How does a helical binder hold a surface where greasy side chains lie among charged ones? The target, UPF0102 protein Poras_0110 from Porphyromonas, offers methionines and leucines beside histidine, arginine and glutamate. Covering the first group releases water, but burying the second without partners costs energy. All structures and binding changes here are computed, not measured.

Target: MALANELGAAGEKAAQRYLLSRRIRILEVNWRDPLCEIDIIASDGRYLLIVEVKSRMEYTATSPLDAINVAKAHQMMLGGMRYAQRMRIDLPVRYDVVEALYCPASDLFEIKYHRGYFPAEEIALQEALPHGSAQP

Starting 67-residue minibinder: MKSIEEKIERIKRRIKDIKKIILSIIDIIDEKGGDPEIVEELKGIIEELLSKYLVLAIILNEIKEEQ

Here is the predicted structure of the unmutated complex.
């Protein structure tokens, strides 16, 4: 429906603003490749971030934060490998999810940012970080 | 002693090898992207490799969490 498309586009914009407020540099938006499609590619200087944006209405009955299905995880992994190769980026890749919950009463999005939603680059992360597991 | 740490290293090498193979196939698709039948077959191989990669990464993460 047209409303769902508008919600998705607005949610992606809200995600971008949120990432910028966290001092994360946005490299690509809606990046498309014959093998994959990525919502946001970004970097915080330590990681190449492959970000999936999940938008929903606040009062939706179903929970939007289902586990990333295998097909989507594959697209995110391909996007990370492909983009890092083409741009010759030597940063470990992290796969993140931004949940954008639209609140009609306020006409605003509530953002929940899930860093490292699934493990796929922990080996590179261990070798790249001298302080061990210092996370957020 | 050698058993667990050796298993971890084998898994890490396997993941690294799979990643290299995936990237090589992507290079082939870039260079030969005119034949859709070949591209579709190569995509299938990539999907199988990505599935193995993800499983190995999950196993490695579970082993590390038990440490």
């Amino acid at each position: 429906m047209a409303l769902a498309n508008e919600l998705g586009a607005a949610g992606e914009k809200a995600a971008q603003r949120y990432l910028l407020s966290r001092r994360i540099r946005i490299l690509e938006v809606n990046w498309r490749d014959p093998l994959c499609e990525i919502d946001i590619i970004a970097s915080d200087g330590r990681y190449l971030l492959i970000v999936e944006v999940k938008s929903r209405m606040e009062y939706t009955a179903t929970s939007p934060l289902d586990a990333i299905n295998v097909a989507k995880a594959h697209q995110m992994m391909l996007g990370g490998m492909r983009y890092a190769q083409r741009m010759r980026i030597d940063l470990p890749v992290r796969y993140d999810v931004v949940e954008a919950l639209y609140c009609p009463a306020s006409d605003l999005f509530e953002i929940k940012y899930h860093r490292g939603y699934f493990p796929a680059e922990e080996i590179a992360l261990q070798e790249a970080l001298p302080h061990g597991s210092a996370q957020p | 002693m050698k058993s667990i740490e050796e298993k971890i290293e084998r898994i890490k090498r396997r993941i690294k090898d799979i990643k290299k193979i995936i990237l090589s196939i992507i290079d082939i698709i870039d260079e030969k992207g005119g034949d859709p039948e070949i591209v579709e077959e190569l995509k299938g191989i990539i999907e199988e490799l990505l599935s193995k990669y993800l499983v190995l990464a999950i196993i490695l993460n579970e082993i590390k969490e038990e440490q």

Every change is to the binder, and each round is compared with the running best, initially this design.

Q: Claim: the L50->V variant and the running best are predicted to bind about equally. True or false?

A: False; the variant is predicted to bind worse and is dropped. L50, on helix 2, rests against the target's H74, M77 and L78. With valine, no reliable pose emerges. The shorter side chain probably cannot fill this patch.

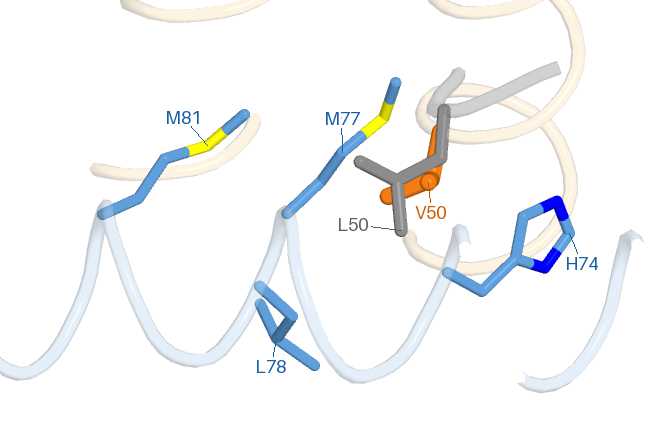
L50->V near target H74, M77, L78 and M81, with the old side chain gray, the new one orange and target residues blue. Dashes in these pictures mark polar contacts in a single prediction; some don't hold up in repeat predictions, and the text doesn't count them.

Q: Could K43->R cost the binder some of its predicted grip?

A: No, the modelled grip stays about as before, and K43 is kept. Either side chain on helix 2 lies against the target's L35, plausibly through its hydrocarbon stem. Elsewhere, binder L60 gains target A124 while binder I46 loses target L78.

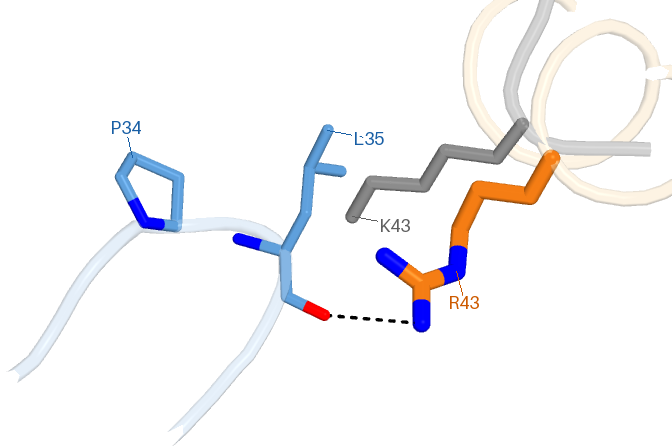
K43->R beside target P34 and L35.

Q: Suppose L23->Y, D30->Q and L50->N were present. Would this be a poorer binder?

A: Yes, a far poorer one by prediction, so it is discarded. On helix 1, L23 touches the target's M81 and Q85, and D30 pairs with its R82. The variant cannot be placed confidently. Losing that charge pair or making position 50 polar could each hurt, but the effects are inseparable.

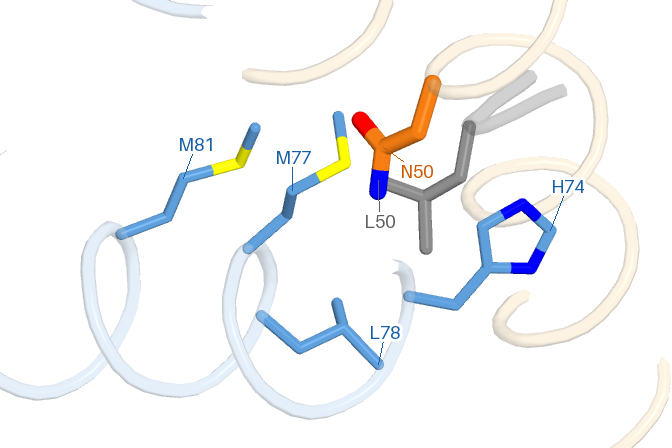
L50->N, laid onto the earlier pose, near target H74, M77, L78 and M81.

Q: Is the variant with L50->V and Y53->F predicted to be the better binder?

A: No, it is predicted far worse and is set aside. Y53, on helix 2, covers the target's M77 and M81 and hydrogen-bonds to its E121. Phenylalanine lacks the hydroxyl, which may explain a larger drop than with valine alone, though the pose is too uncertain to tell.

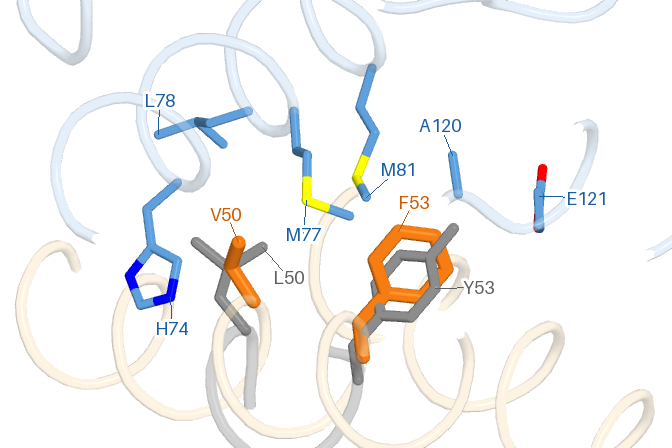
Y53->F and L50->V near target H74, M77, L78, M81 and E121.

Q: Can I order K19->M with S51->Y without worrying about predicted binding?

A: No, binding is expected to drop, so neither is adopted here. On helix 1, M19 keeps lysine's contact with the target's M81 but forfeits its salt bridge to E121. On helix 2, Y51 trades serine's hydrogen bond to target H74 for glancing contacts. The binder shifts, perhaps to accommodate the ring, and its I22 and L23 leave target M81.

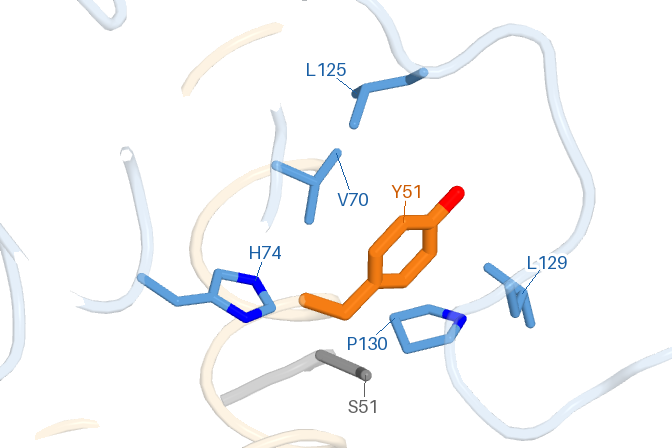
S51->Y, with the old binder laid onto the new pose, near target V70, H74, L125, L129 and P130.

Q: True or false: I15->T, L50->I and K64->A would cost some predicted binding.

A: True, modelled binding falls, and the running best stands. I15 on helix 1 has no steady target contact, and K64 on helix 2 only grazes target Q126. Suspicion therefore falls on I50, which branches near the backbone like valine, but the variant yields no dependable pose to confirm it.

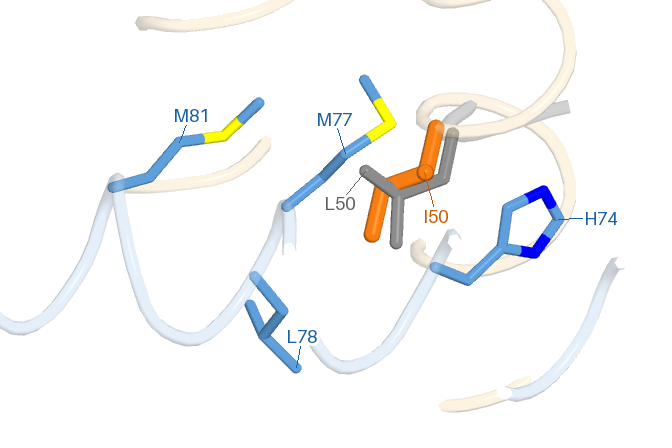
L50->I near target H74, M77, L78 and M81.

Q: Claim: a variant with D30->N, E47->V and Y53->P is predicted to match the running best. True or false?

A: False; it is predicted to bind far worse and is rejected. Its placement is unresolved. The changes remove the charge facing target R82, the helix 2 group that hydrogen-bonds to target H74, and the ring over target M77 and M81. Proline may also disrupt helix 2.

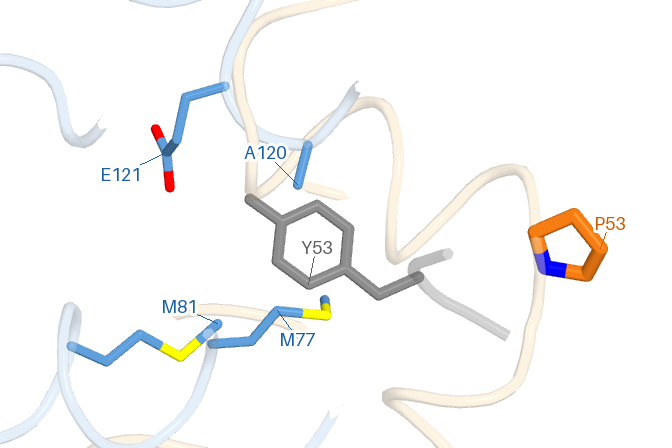
Y53->P, laid onto the earlier pose, near target M77, M81, A120 and E121.

Q: Could K19->I, L50->M and L54->Y loosen the predicted grip?

A: Yes, the modelled grip loosens, and all are dropped. I19 touches target M81 but cannot form a salt bridge. M50 retains target H74 and M77, exchanging L78 for M81. On helix 2, position 54 leaves target F118 for V70, A73, H74 and M77. The pose shifts, so these new contacts may come at the expense of overall fit.

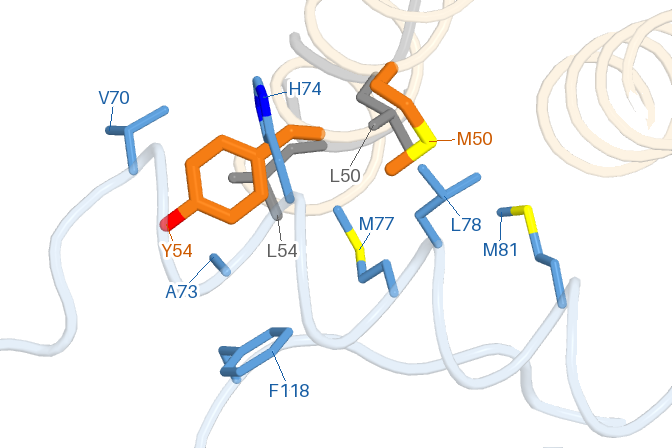
L50->M and L54->Y near target V70, A73, H74, M77, L78, M81 and F118.

Q: Suppose I26->F were present. Would the binder become poorer?

A: No, it is predicted to be better and becomes the running best. Isoleucine on helix 1 reaches the target's L35 and R82; phenylalanine adds L78, M81 and Q85. The broad ring seems to fill unused space, outweighing the contacts that binder L23 and I46 lose with target M81 and L78, respectively.

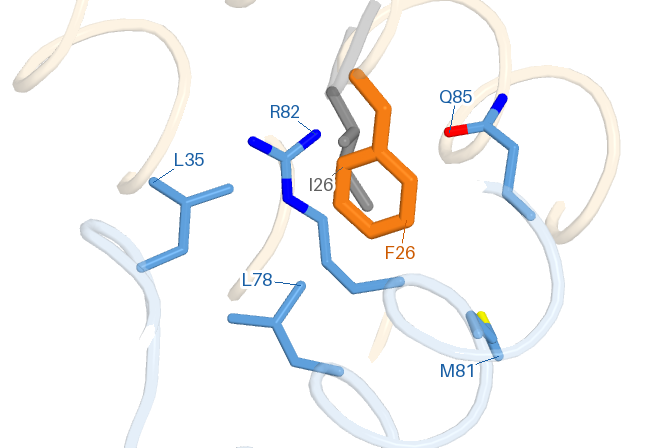
I26->F among target L35, L78, M81, R82 and Q85.

Q: Is the variant with K19->M and K43->M predicted to bind better?

A: Yes, predicted better, and both are carried forward. K19, by now paired with target E122, gives way to a methionine nestled among target M81, I123, L125 and A128. M43 still lies against target L35. Uncharged, flexible chains plausibly suit these greasy neighbors. K19->M also appeared in an unsuccessful pair, so context matters, and neither change earns sole credit.

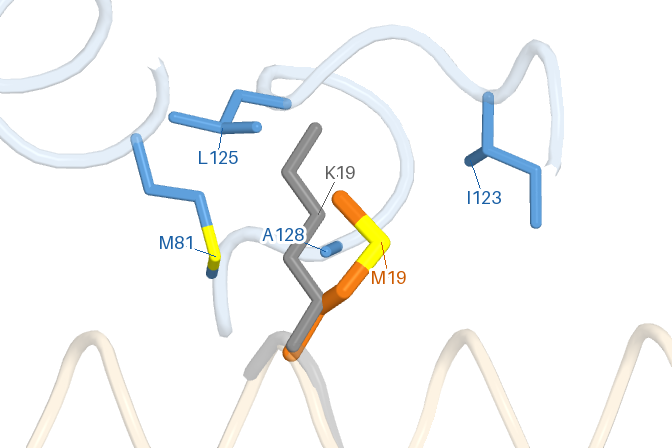
K19->M, with the old binder laid onto the new pose, near target M81, I123, L125 and A128.

Q: Can I order M19->Y, I22->W and I58->F without worrying about predicted binding?

A: No, binding is expected to drop sharply, so the running best stays. M19 already fits among hydrophobic target residues, I22 on helix 1 meets target M81, and I58 on helix 2 meets target P119. Three rigid rings may overcrowd these spots, but no trustworthy pose shows where.

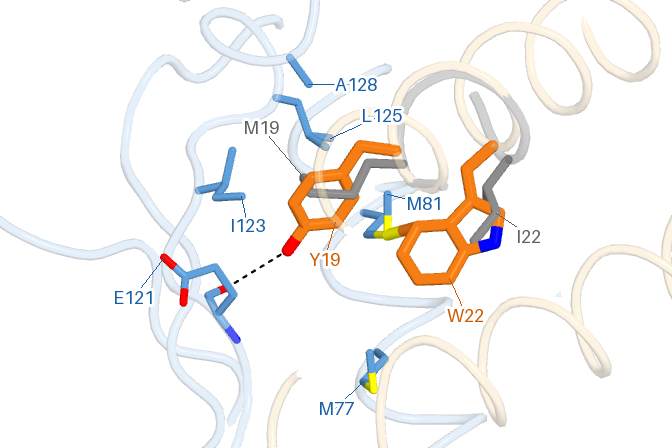
M19->Y and I22->W near target M77, M81, E121, I123, L125 and A128.

Q: True or false: K20->A, L23->A and I59->R would cost some predicted binding.

A: False; predicted binding rises, and all three are kept. On helix 1, A20 merely brushes target A128, where lysine rested. A23 sheds leucine's packing against target M81, Q85, L125, A128 and L129, retaining the backbone hydrogen bond to Q85. Position 59 on helix 2 has no steady contact either way. Binder M43 gains target L78 and binder Y53 regains target M81, hinting at reseating, but other contacts vanish and the gain is not clearly explained.

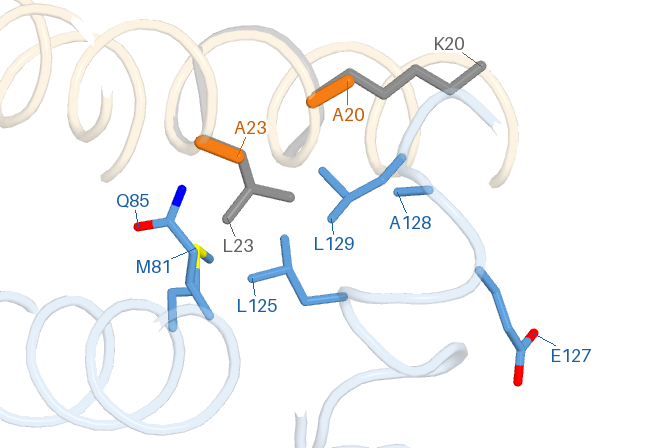
L23->A and K20->A near target M81, Q85, L125, A128 and L129.

Q: Claim: the variant with M1->S and N61->H is predicted to bind about as well as the running best. True or false?

A: True, about equally in the model, so neither is retained. Position 1, at the binder's tip, stays off the interface. H61 on helix 2 leans on target P119, which asparagine only skims, but binder L60 and K64 lose target E122, possibly cancelling any benefit.

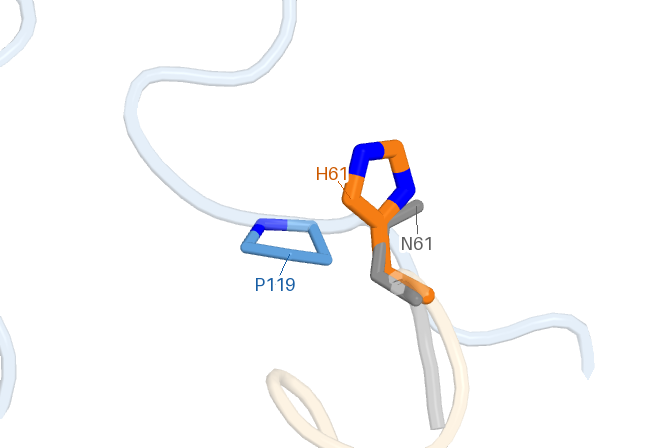
N61->H beside target P119.

Q: Could S51->A cost the binder some of its predicted grip?

A: No, the modelled grip holds, and S51 stays. Alanine gives up the hydrogen bond to target H74 and scarcely reaches it. That bond apparently adds little, perhaps because water is an equally good partner.

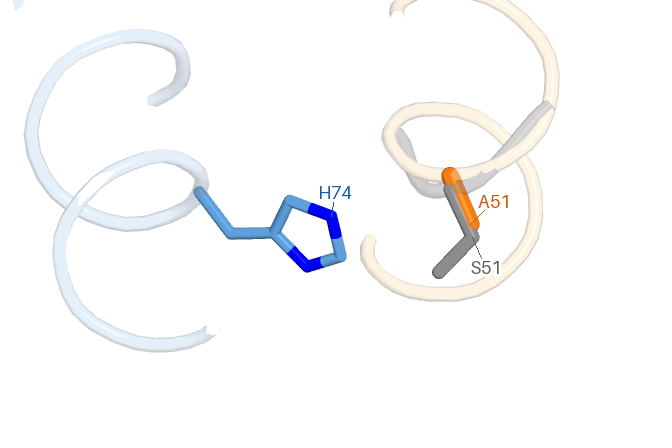
S51->A beside target H74.

Q: Suppose F26->I and Y53->I were present. Would this be a poorer binder?

A: Yes, far poorer by prediction, and both rings stay. I26 keeps only target L78 and R82, losing L35, M81 and Q85. I53 keeps target M77 but loses M81. The earlier gain from I26->F suggests that reversing it contributes, though the share due to position 53 is unknown.

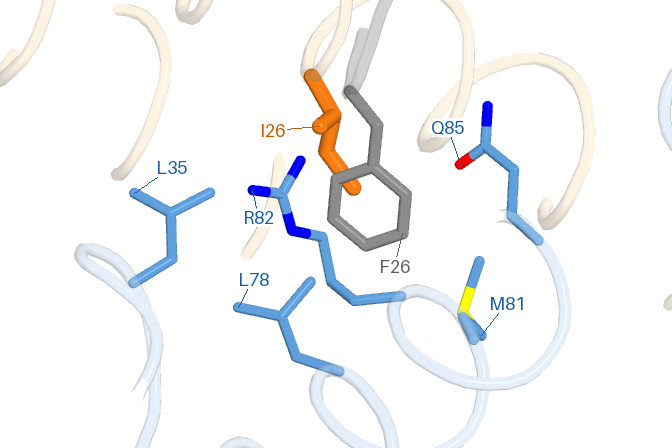
F26->I among target L35, L78, M81, R82 and Q85.

Q: Is the variant with K16->R, A23->L and A57->Y predicted to be the better binder?

A: No, predicted worse, so it is dropped. On helix 1, R16 keeps target I123 but loses A128, while L23 adds packing against target Q85. On helix 2, Y57 spreads over target P119, A120 and E121, where alanine hardly reached P119. Meanwhile binder M19 loses target I123 and binder M43 loses target L78, suggesting that the added bulk disturbs the fit.

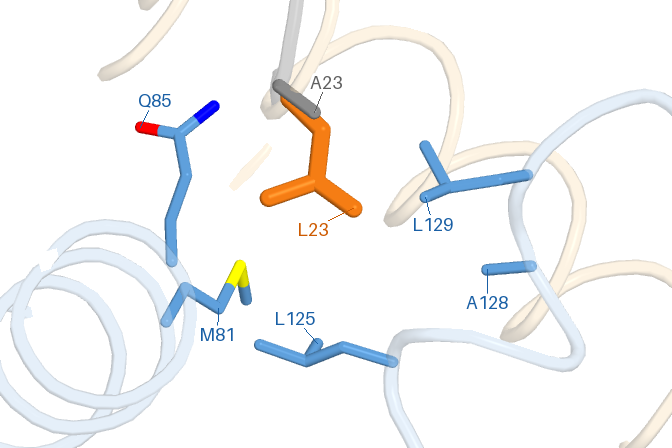
A23->L near target M81, Q85, L125, A128 and L129.

The overall best carries K19->M, K20->A, L23->A, I26->F, K43->M and I59->R. It has a confidently modelled interface and is predicted to bind far better than the start.

Final design: MKSIEEKIERIKRRIKDIMAIIASIFDIIDEKGGDPEIVEELMGIIEELLSKYLVLAIRLNEIKEEQ

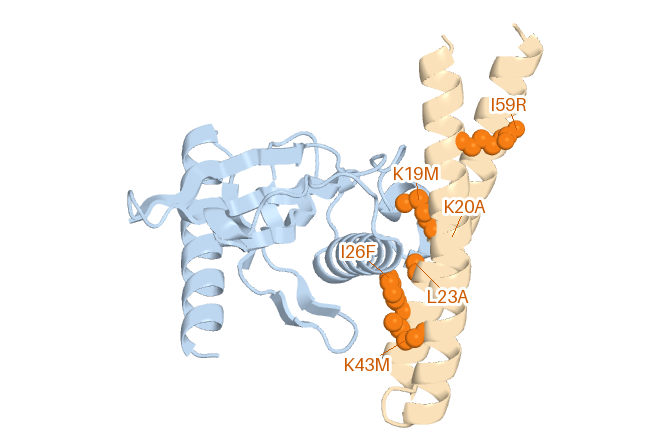
The final complex, target pale blue and binder pale orange, with side chains that differ from the start as orange spheres.

The predictions favor close hydrophobic coverage of the target's M77, L78 and M81. The clearest single-change evidence supports phenylalanine at binder position 26, spanning target L35 to Q85, and leucine at 50, against target H74 and M77. Binder I22 and Y53 cover target M81. Methionines at 19 and 43, facing the target's I123, L125 and A128 and its L35 and L78, are favored as a pair, and alanines at 20 and 23 as a group with R59.

The favored design also pairs binder D27, D30, E47 and K64 with target Q85, R82, H74 and E122, respectively, though none is tested alone; the hydroxyl at 51 appears dispensable. The predictions argue against shortening L50 and, less directly, against making it polar, replacing Y53, or adding several bulky side chains where the surfaces already meet.